Scientist: The target is the gliding motility lipoprotein GldH from Flammeovirgaceae.

Target sequence: MYIKNFLLFGILGLSLLAACDSSRVVEEYVDYTEGNWYYDSVANFEVDIRDTTQDYNIYFNVRNSIAYPFYNLYIQYELSDSSGRLLRSNLQEFTLMHAKTGEPFGETASPAGEGIGLLYTHQFPLLNTYKFESAGTYTFRFNQYMQPDTLPGIYNVGIRVEKAKK

Starting minibinder: QPLTEKEKFERFKKFVVENGKLPEDISEDARKSVFRVLRALYAAANSGLDLAKVAEDFKSPYSPDELIELAKTPKVAEFLATLN

Every structure and outcome here is a computed prediction, with nothing measured in a lab.

In the binder, Ala43 rests against target Leu91 and Tyr145, Leu49 against Leu91, and Val54 against Tyr74. Would p.Ala43Glu, p.Leu49Ser and p.Val54Leu be expected to raise or lower binding?

Colleague: Lower it sharply, most likely. No reliable complex emerges. Charged or polar side chains may suit the greasy surface around Leu91 poorly.

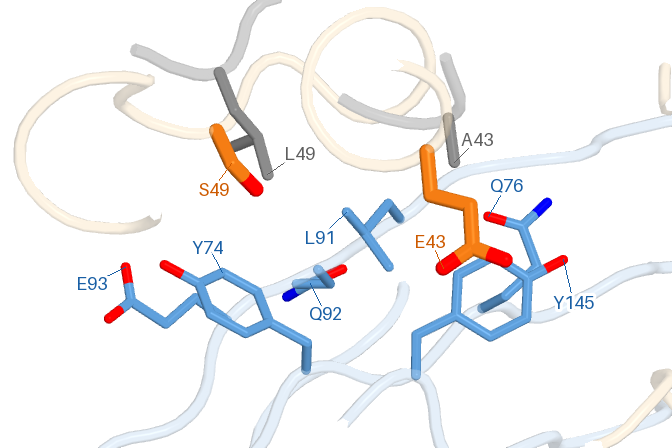
Binder p.Ala43Glu and p.Leu49Ser overlaid near target Leu91 and Tyr145, with old side chains gray, new ones orange and target residues blue. Throughout, dashed lines are the polar contacts of just the one model drawn; the description keeps to bonds found in a majority of the models.

Scientist: Binder Ala40 grazes target Leu91 and Tyr145, while Asp57 hydrogen-bonds to target Asn72 and Tyr74. Do p.Ala40Leu, p.Ala43Leu and p.Asp57Met damage the interface?

Colleague: Yes, binding likely suffers badly, with no convincing placement. Methionine cannot replace aspartate's hydrogen bonds, and the leucines may crowd the helix face.

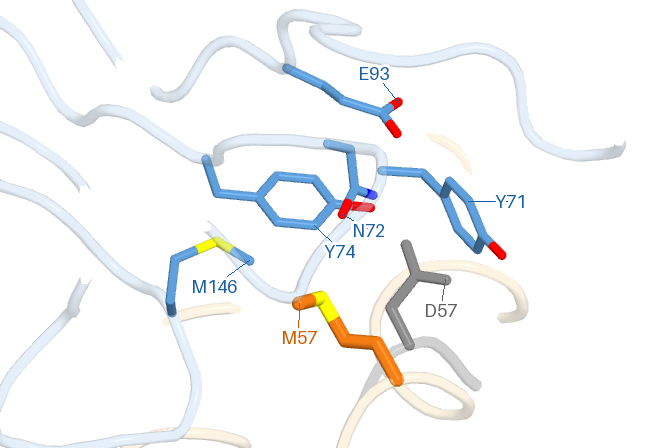
Binder p.Asp57Met near target Asn72, Tyr74 and Glu93.

Scientist: Binder Ser47 hydrogen-bonds to the target's Leu91 backbone, and Phe58 lies against target Tyr74, Met146 and Gln147. What is the impact of p.Ala40Phe, p.Ser47Arg and p.Phe58Met?

Colleague: Predicted binding strength falls steeply, leaving the arrangement uncertain. Large residues at 40 and 47 may not fit where small ones did.

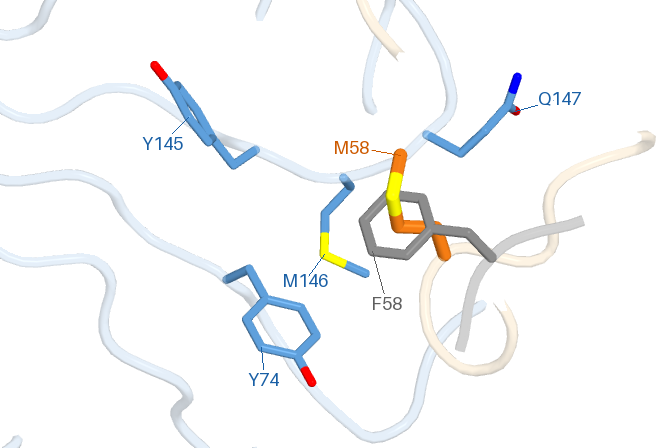
Binder p.Phe58Met near target Tyr74, Met146 and Gln147.

Scientist: Binder Arg36 touches target Tyr39 and Gln147 and forms a salt bridge with Asp149. Binder Arg39 bonds to the target's Gln144 backbone and touches Tyr145. How would binding shift with p.Arg36Tyr, p.Arg39Ile and p.Phe58Ile?

Colleague: It would likely weaken greatly, and no dependable pose appears. Neither arginine's replacement offers the long, charged hydrogen-bond donor this stretch seems to favor.

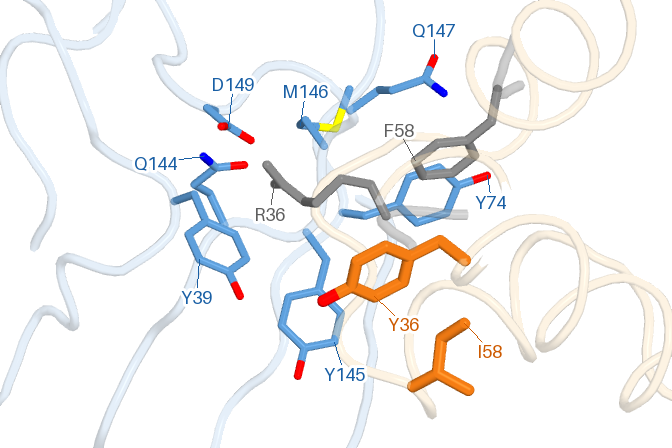
Binder p.Arg36Tyr and p.Phe58Ile overlaid near target Tyr74, Gln147 and Asp149.

Scientist: Would p.Glu56Asp, p.Phe58His and p.Ser63Leu count as affinity-maturing? Of these, only Phe58 steadily touches the target.

Colleague: No, predicted affinity erodes. His58 keeps phenylalanine's contacts and adds a hydrogen bond to the target's Tyr145 backbone, but binder Lys32 loses its salt bridge to target Asp149. The responsible mutation is unclear.

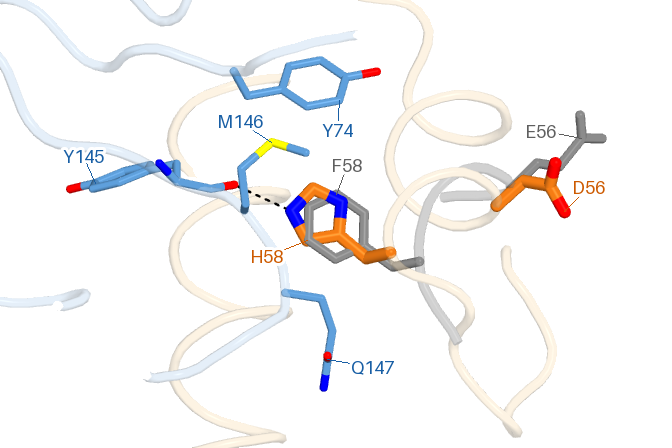
Binder p.Phe58His and p.Glu56Asp, with target Tyr74, Tyr145 and Gln147.

Scientist: Would p.Phe58His with p.Pro23Glu, p.Asp29Glu and p.Pro64Ser, at positions without steady target contact, be expected to raise or lower binding?

Colleague: Raise it, most likely, and all four carry forward. His58 again bonds to Tyr145's backbone, binder Arg39 bonds to Tyr145, and binder Glu5 reaches target Tyr39 and Asp40. Histidine's ring can both pack and hydrogen-bond, but it also appears in the previous variant, so its companions evidently matter.

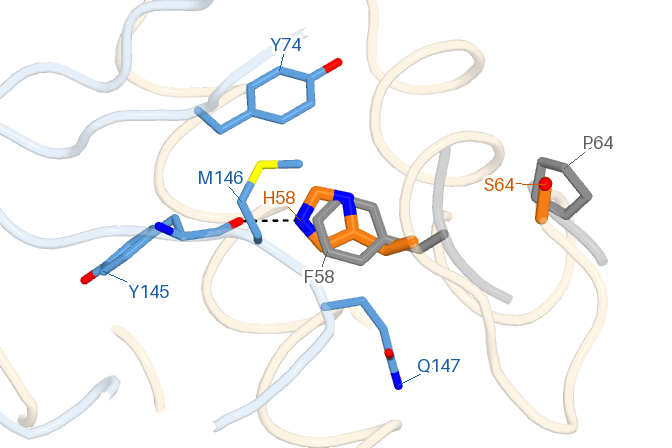
Binder p.Phe58His and p.Pro64Ser, with target Tyr74, Tyr145 and Gln147.

Scientist: In the best design so far, Lys32 pairs with target Asp149. Do p.Lys32Arg, p.Ala40Val and p.Asp57Ser harm the interface?

Colleague: Yes, binding likely suffers severely, with no credible docking. Arginine preserves the charge, so I would sooner suspect valine's bulk or serine's short reach toward target Asn72 and Tyr74.

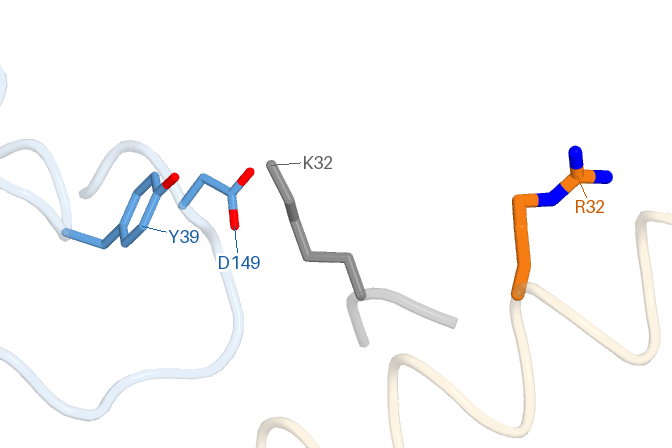
Binder p.Lys32Arg overlaid near target Tyr39 and Asp149.

Scientist: Binder Leu49 and Val54 touch target Leu91 and Tyr74 respectively, while Lys13 and Val37 have no steady partner. What do p.Lys13Leu, p.Val37Ile, p.Leu49Met and p.Val54Ile do?

Colleague: Predicted binding strength decreases greatly. Met49 spans target Tyr74, Leu91 and Gln92, and Ile54 still meets Tyr74. However, binder Ala43 and Ser47 lose packing, and Arg36 loses a bond to the target's Gln147 backbone. The substitutions may nudge that helix out of place.

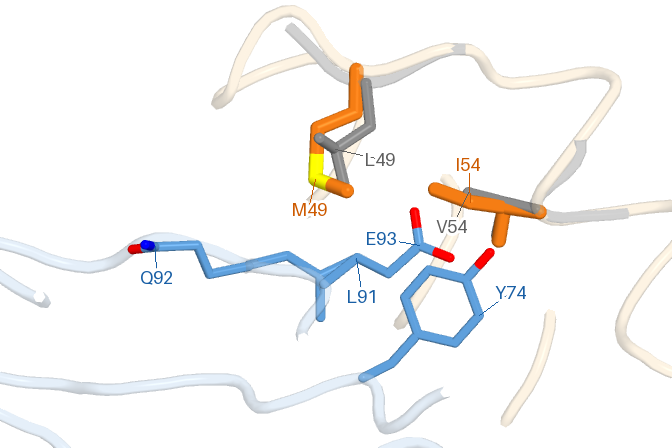
Binder p.Leu49Met and p.Val54Ile near target Tyr74, Leu91 and Gln92.

Scientist: How would binding shift with p.Arg31Glu, p.Val34Leu and p.Asn46Gln? None of the original residues steadily contacts the target.

Colleague: It would probably strengthen, and all three are kept. The replacements make no steady contact either. Binder Lys6 gains a backbone hydrogen bond to target Asp40, while binder Lys59 loses one to Gln147. Leucine and glutamine favor helices more than valine and asparagine, which might help, but contacts don't explain the gain.

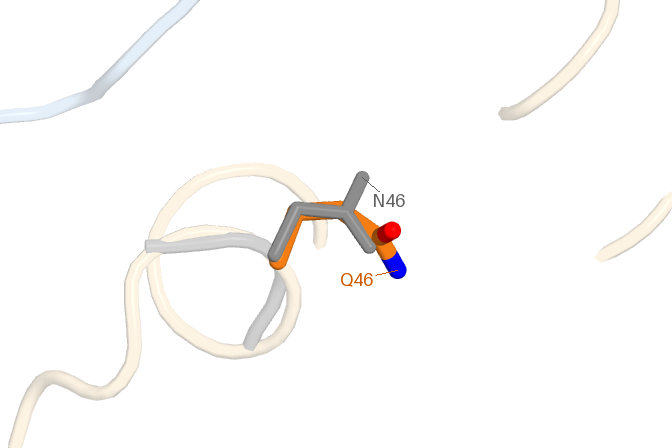
Binder p.Asn46Gln, with no target residue close enough to draw.

Scientist: Binder Arg39 bonds to target Tyr145, and Ala44 just brushes target Leu91. Would p.Lys32Arg, p.Arg39Gln, p.Ala43Phe and p.Ala44Leu mature affinity?

Colleague: No, predicted affinity drops heavily, without a trustworthy complex. Variants with glutamate, leucine or phenylalanine at 43 all fare poorly, suggesting little room against Leu91 and Tyr145.

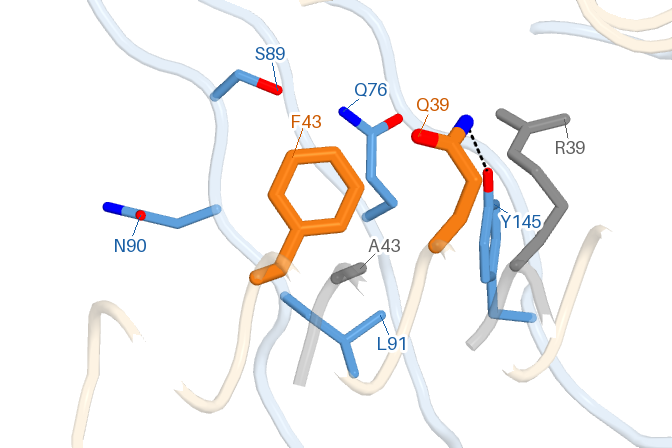
Binder p.Ala43Phe and p.Arg39Gln near target Leu91 and Tyr145.

Scientist: Binder Lys6 bonds to target Asp40, and Ala43 and Ser47 sit against target Leu91. Would p.Lys6Gln, p.Ala43Glu and p.Ser47Pro be expected to raise or lower binding?

Colleague: Lower it considerably, most likely, with the placement unresolved. Proline lacks serine's hydroxyl and can distort a helix, while glutamate again brings bulk and charge to a seemingly tight spot.

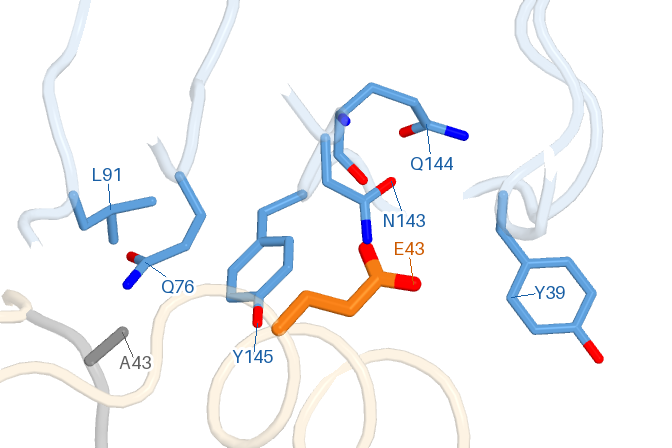
Binder p.Ala43Glu overlaid near target Leu91 and Tyr145.

Scientist: Binder Arg36 now bonds to the target backbone at Gln144, Met146 and Gln147, and Leu49 touches target Tyr74 and Leu91. Do p.Arg36Gln, p.Leu49Trp and p.Asp57Glu damage the interface?

Colleague: Yes, binding likely suffers greatly, and the modelled binder relocates. Gln36 lands by target Thr101 to Glu103, Trp49 by Pro152 and Tyr155, and Glu57 by Pro69 and Phe70. These contacts probably reflect loss of the original fit more than a useful alternative site.

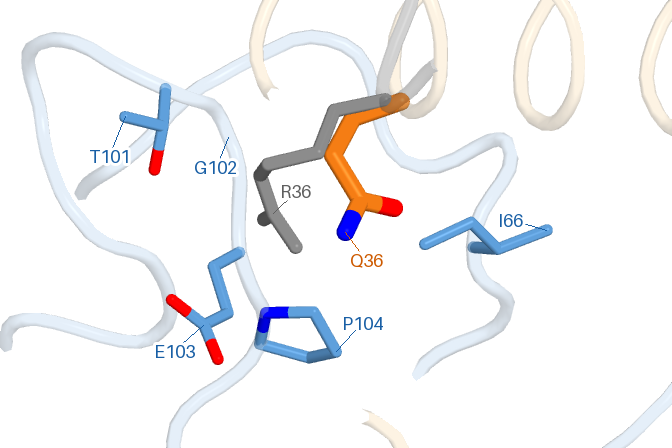
Binder p.Arg36Gln near target Thr101, Gly102 and Glu103, with the earlier binder overlaid.

Scientist: Binder Lys53 bonds to target Tyr71 and forms a salt bridge with Glu93, whose charge lies near binder Asp57. What is the effect of p.Arg36Val, p.Arg39Leu, p.Lys53Gln and p.Asp57Glu?

Colleague: Predicted binding strength plunges, and no clear pose remains. Valine and leucine cannot supply the arginines' hydrogen bonds, and removing lysine's charge may leave Glu57 and target Glu93 repelling each other.

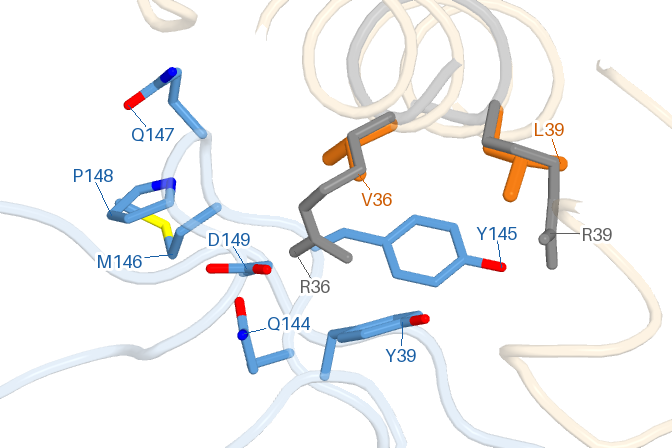
Binder p.Arg36Val and p.Arg39Leu overlaid near target Gln144, Tyr145 and Asp149.

Scientist: Binder Glu5 touches target Tyr39 and, like Lys6, bonds to Asp40. Binder Ser33 bonds to target Gln147. How would binding shift with p.Glu5Ile, p.Lys6Leu, p.Ser33Thr and p.Arg39His?

Colleague: It would likely weaken a lot. Ile5 and Leu6 touch Asp40 without hydrogen bonds, and Thr33 only skims Gln147. His39 still bonds to target Tyr145, but binder Arg36 loses its bond to Gln144's backbone. Packing apparently fails to compensate for the lost polar contacts.

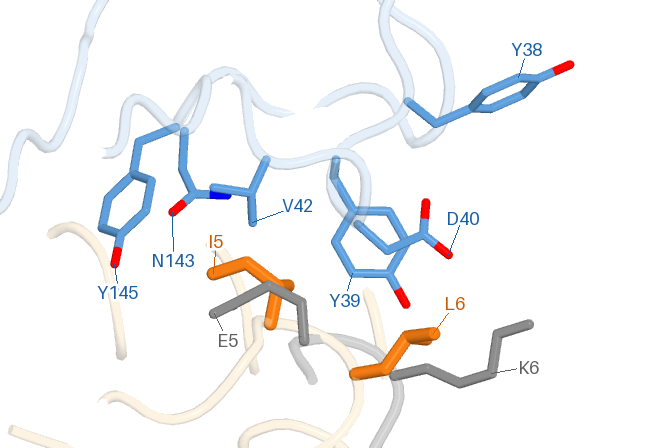
Binder p.Glu5Ile and p.Lys6Leu near target Tyr39 and Asp40.

Scientist: Would p.Glu5Leu, p.Lys6Tyr, p.Ala40Phe and p.Gln46Leu mature affinity? Glu5 and Lys6 meet target Asp40, Ala40 makes only glancing contact, and Gln46 has no steady partner.

Colleague: No, predicted affinity erodes drastically, with no persuasive binding mode. Phenylalanine at 40 may again be too large, though the other mutations could contribute.

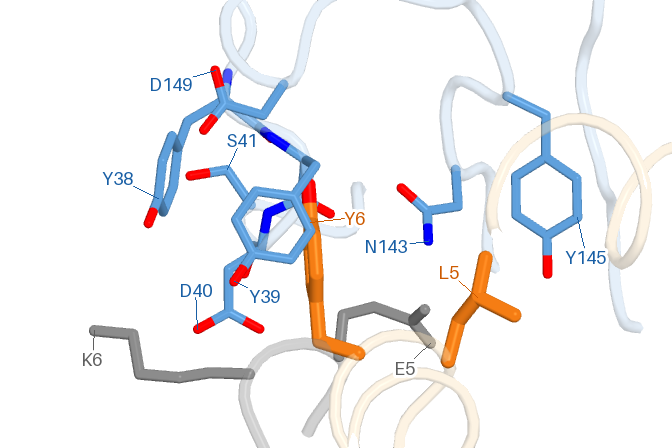
Binder p.Glu5Leu and p.Lys6Tyr overlaid near target Tyr39 and Asp40.

Scientist: Binder Lys53, Asp57 and His58 bond to target Tyr71, Asn72 and Tyr145 respectively. Would p.Lys53Ala, p.Asp57Thr and p.His58Met be expected to raise or lower binding?

Colleague: Lower it greatly, most likely, and the complex is poorly defined. The variant gives up the charge facing target Glu93 and the ring against Tyr74, plausibly dismantling this helix's anchor.

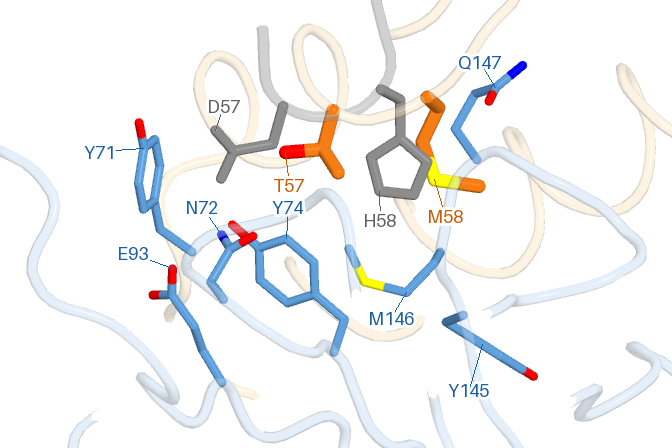
Binder p.Asp57Thr and p.His58Met near target Asn72, Tyr74 and Tyr145.

Scientist: Binder Val54 and Asp57 both lean on target Tyr74. Do p.Ala40Val, p.Val54Ala and p.Asp57Asn hurt the interface?

Colleague: Yes, binding likely suffers badly. Val40 meets target Tyr145, and Ala54 retains Tyr74 and gains a backbone bond to Gln147. But Asn57 sits against target Phe70, without the bonds to Asn72 and Tyr74. Those bonds may need both aspartate's length and its charge.

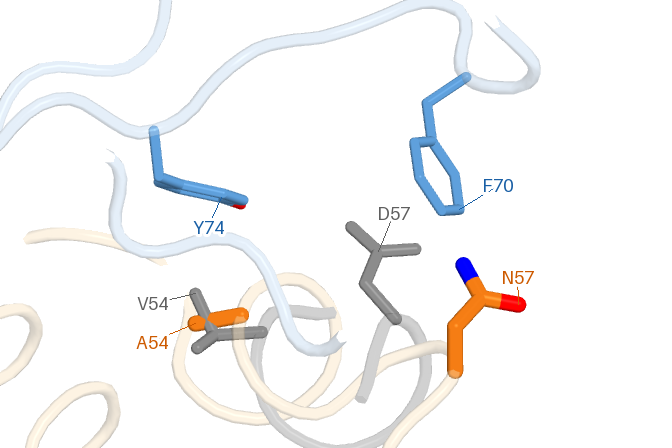
Binder p.Asp57Asn and p.Val54Ala near target Phe70 and Tyr74, with the earlier binder overlaid.

Scientist: Binder Leu49 touches target Tyr74 and Leu91, while Leu38 and Leu70 make no steady contact. What is the impact of p.Leu38Phe, p.Leu49Met and p.Leu70Phe?

Colleague: Predicted binding strength increases, and all three are kept. Flexible Met49 also reaches target Gln92. Binder Phe35 meets target Tyr39 and Arg36 regains its Asp149 salt bridge, while Glu5 loses its contacts. The new phenylalanines have no steady target partner and may adjust the binder's own packing. Met49 appears in a much poorer variant too, so it cannot take the credit alone.

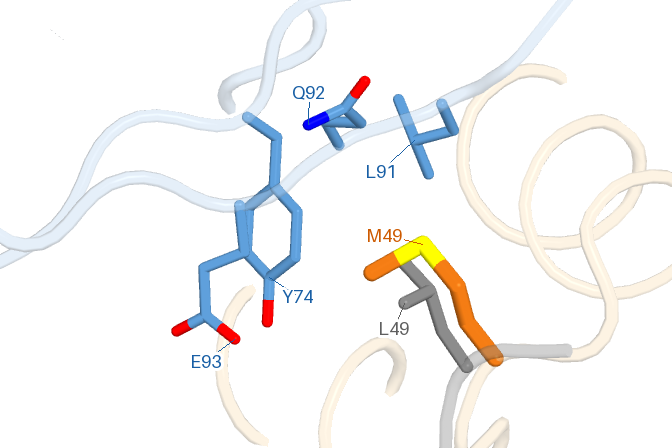
Binder p.Leu49Met near target Tyr74, Leu91 and Gln92.

Scientist: Which design is best overall, and what does this target want?

Colleague: That last variant, whose modelled interface is confident and whose predicted binding far exceeds the starting design's.

Its sequence: QPLTEKEKFERFKKFVVENGKLEEDISEEAEKSLFRVFRALYAAAQSGMDLAKVAEDHKSPYSSDELIEFAKTPKVAEFLATLN

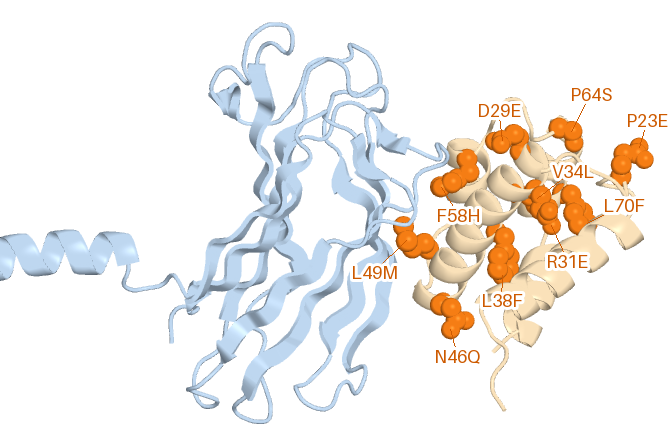
The final complex, with the target pale blue, the binder pale orange and changed side chains as orange spheres.

Colleague: The predictions favor binder Arg36 and Arg39, long hydrogen-bond donors along the target's Gln144 to Asp149 stretch, with Ser33 bonding to Gln147 and Phe35 against target Tyr39. Facing target Leu91, they favor small Ala43 and Ser47, with leucine or methionine at 49. Around target Tyr74, they favor binder Val54, Asp57 bonding to Asn72 and Tyr74, Lys53 pairing with Glu93, and a ring at 58, where histidine also bonds to Tyr145's backbone.

They disfavor enlarging binder Ala40 or Ala43, replacing Asp57 or either arginine, and trading polar contacts for hydrophobic bulk. The predicted gains come from preserving these anchors while mostly changing residues outside the interface. Since mutations always come in groups, each individual preference remains an inference.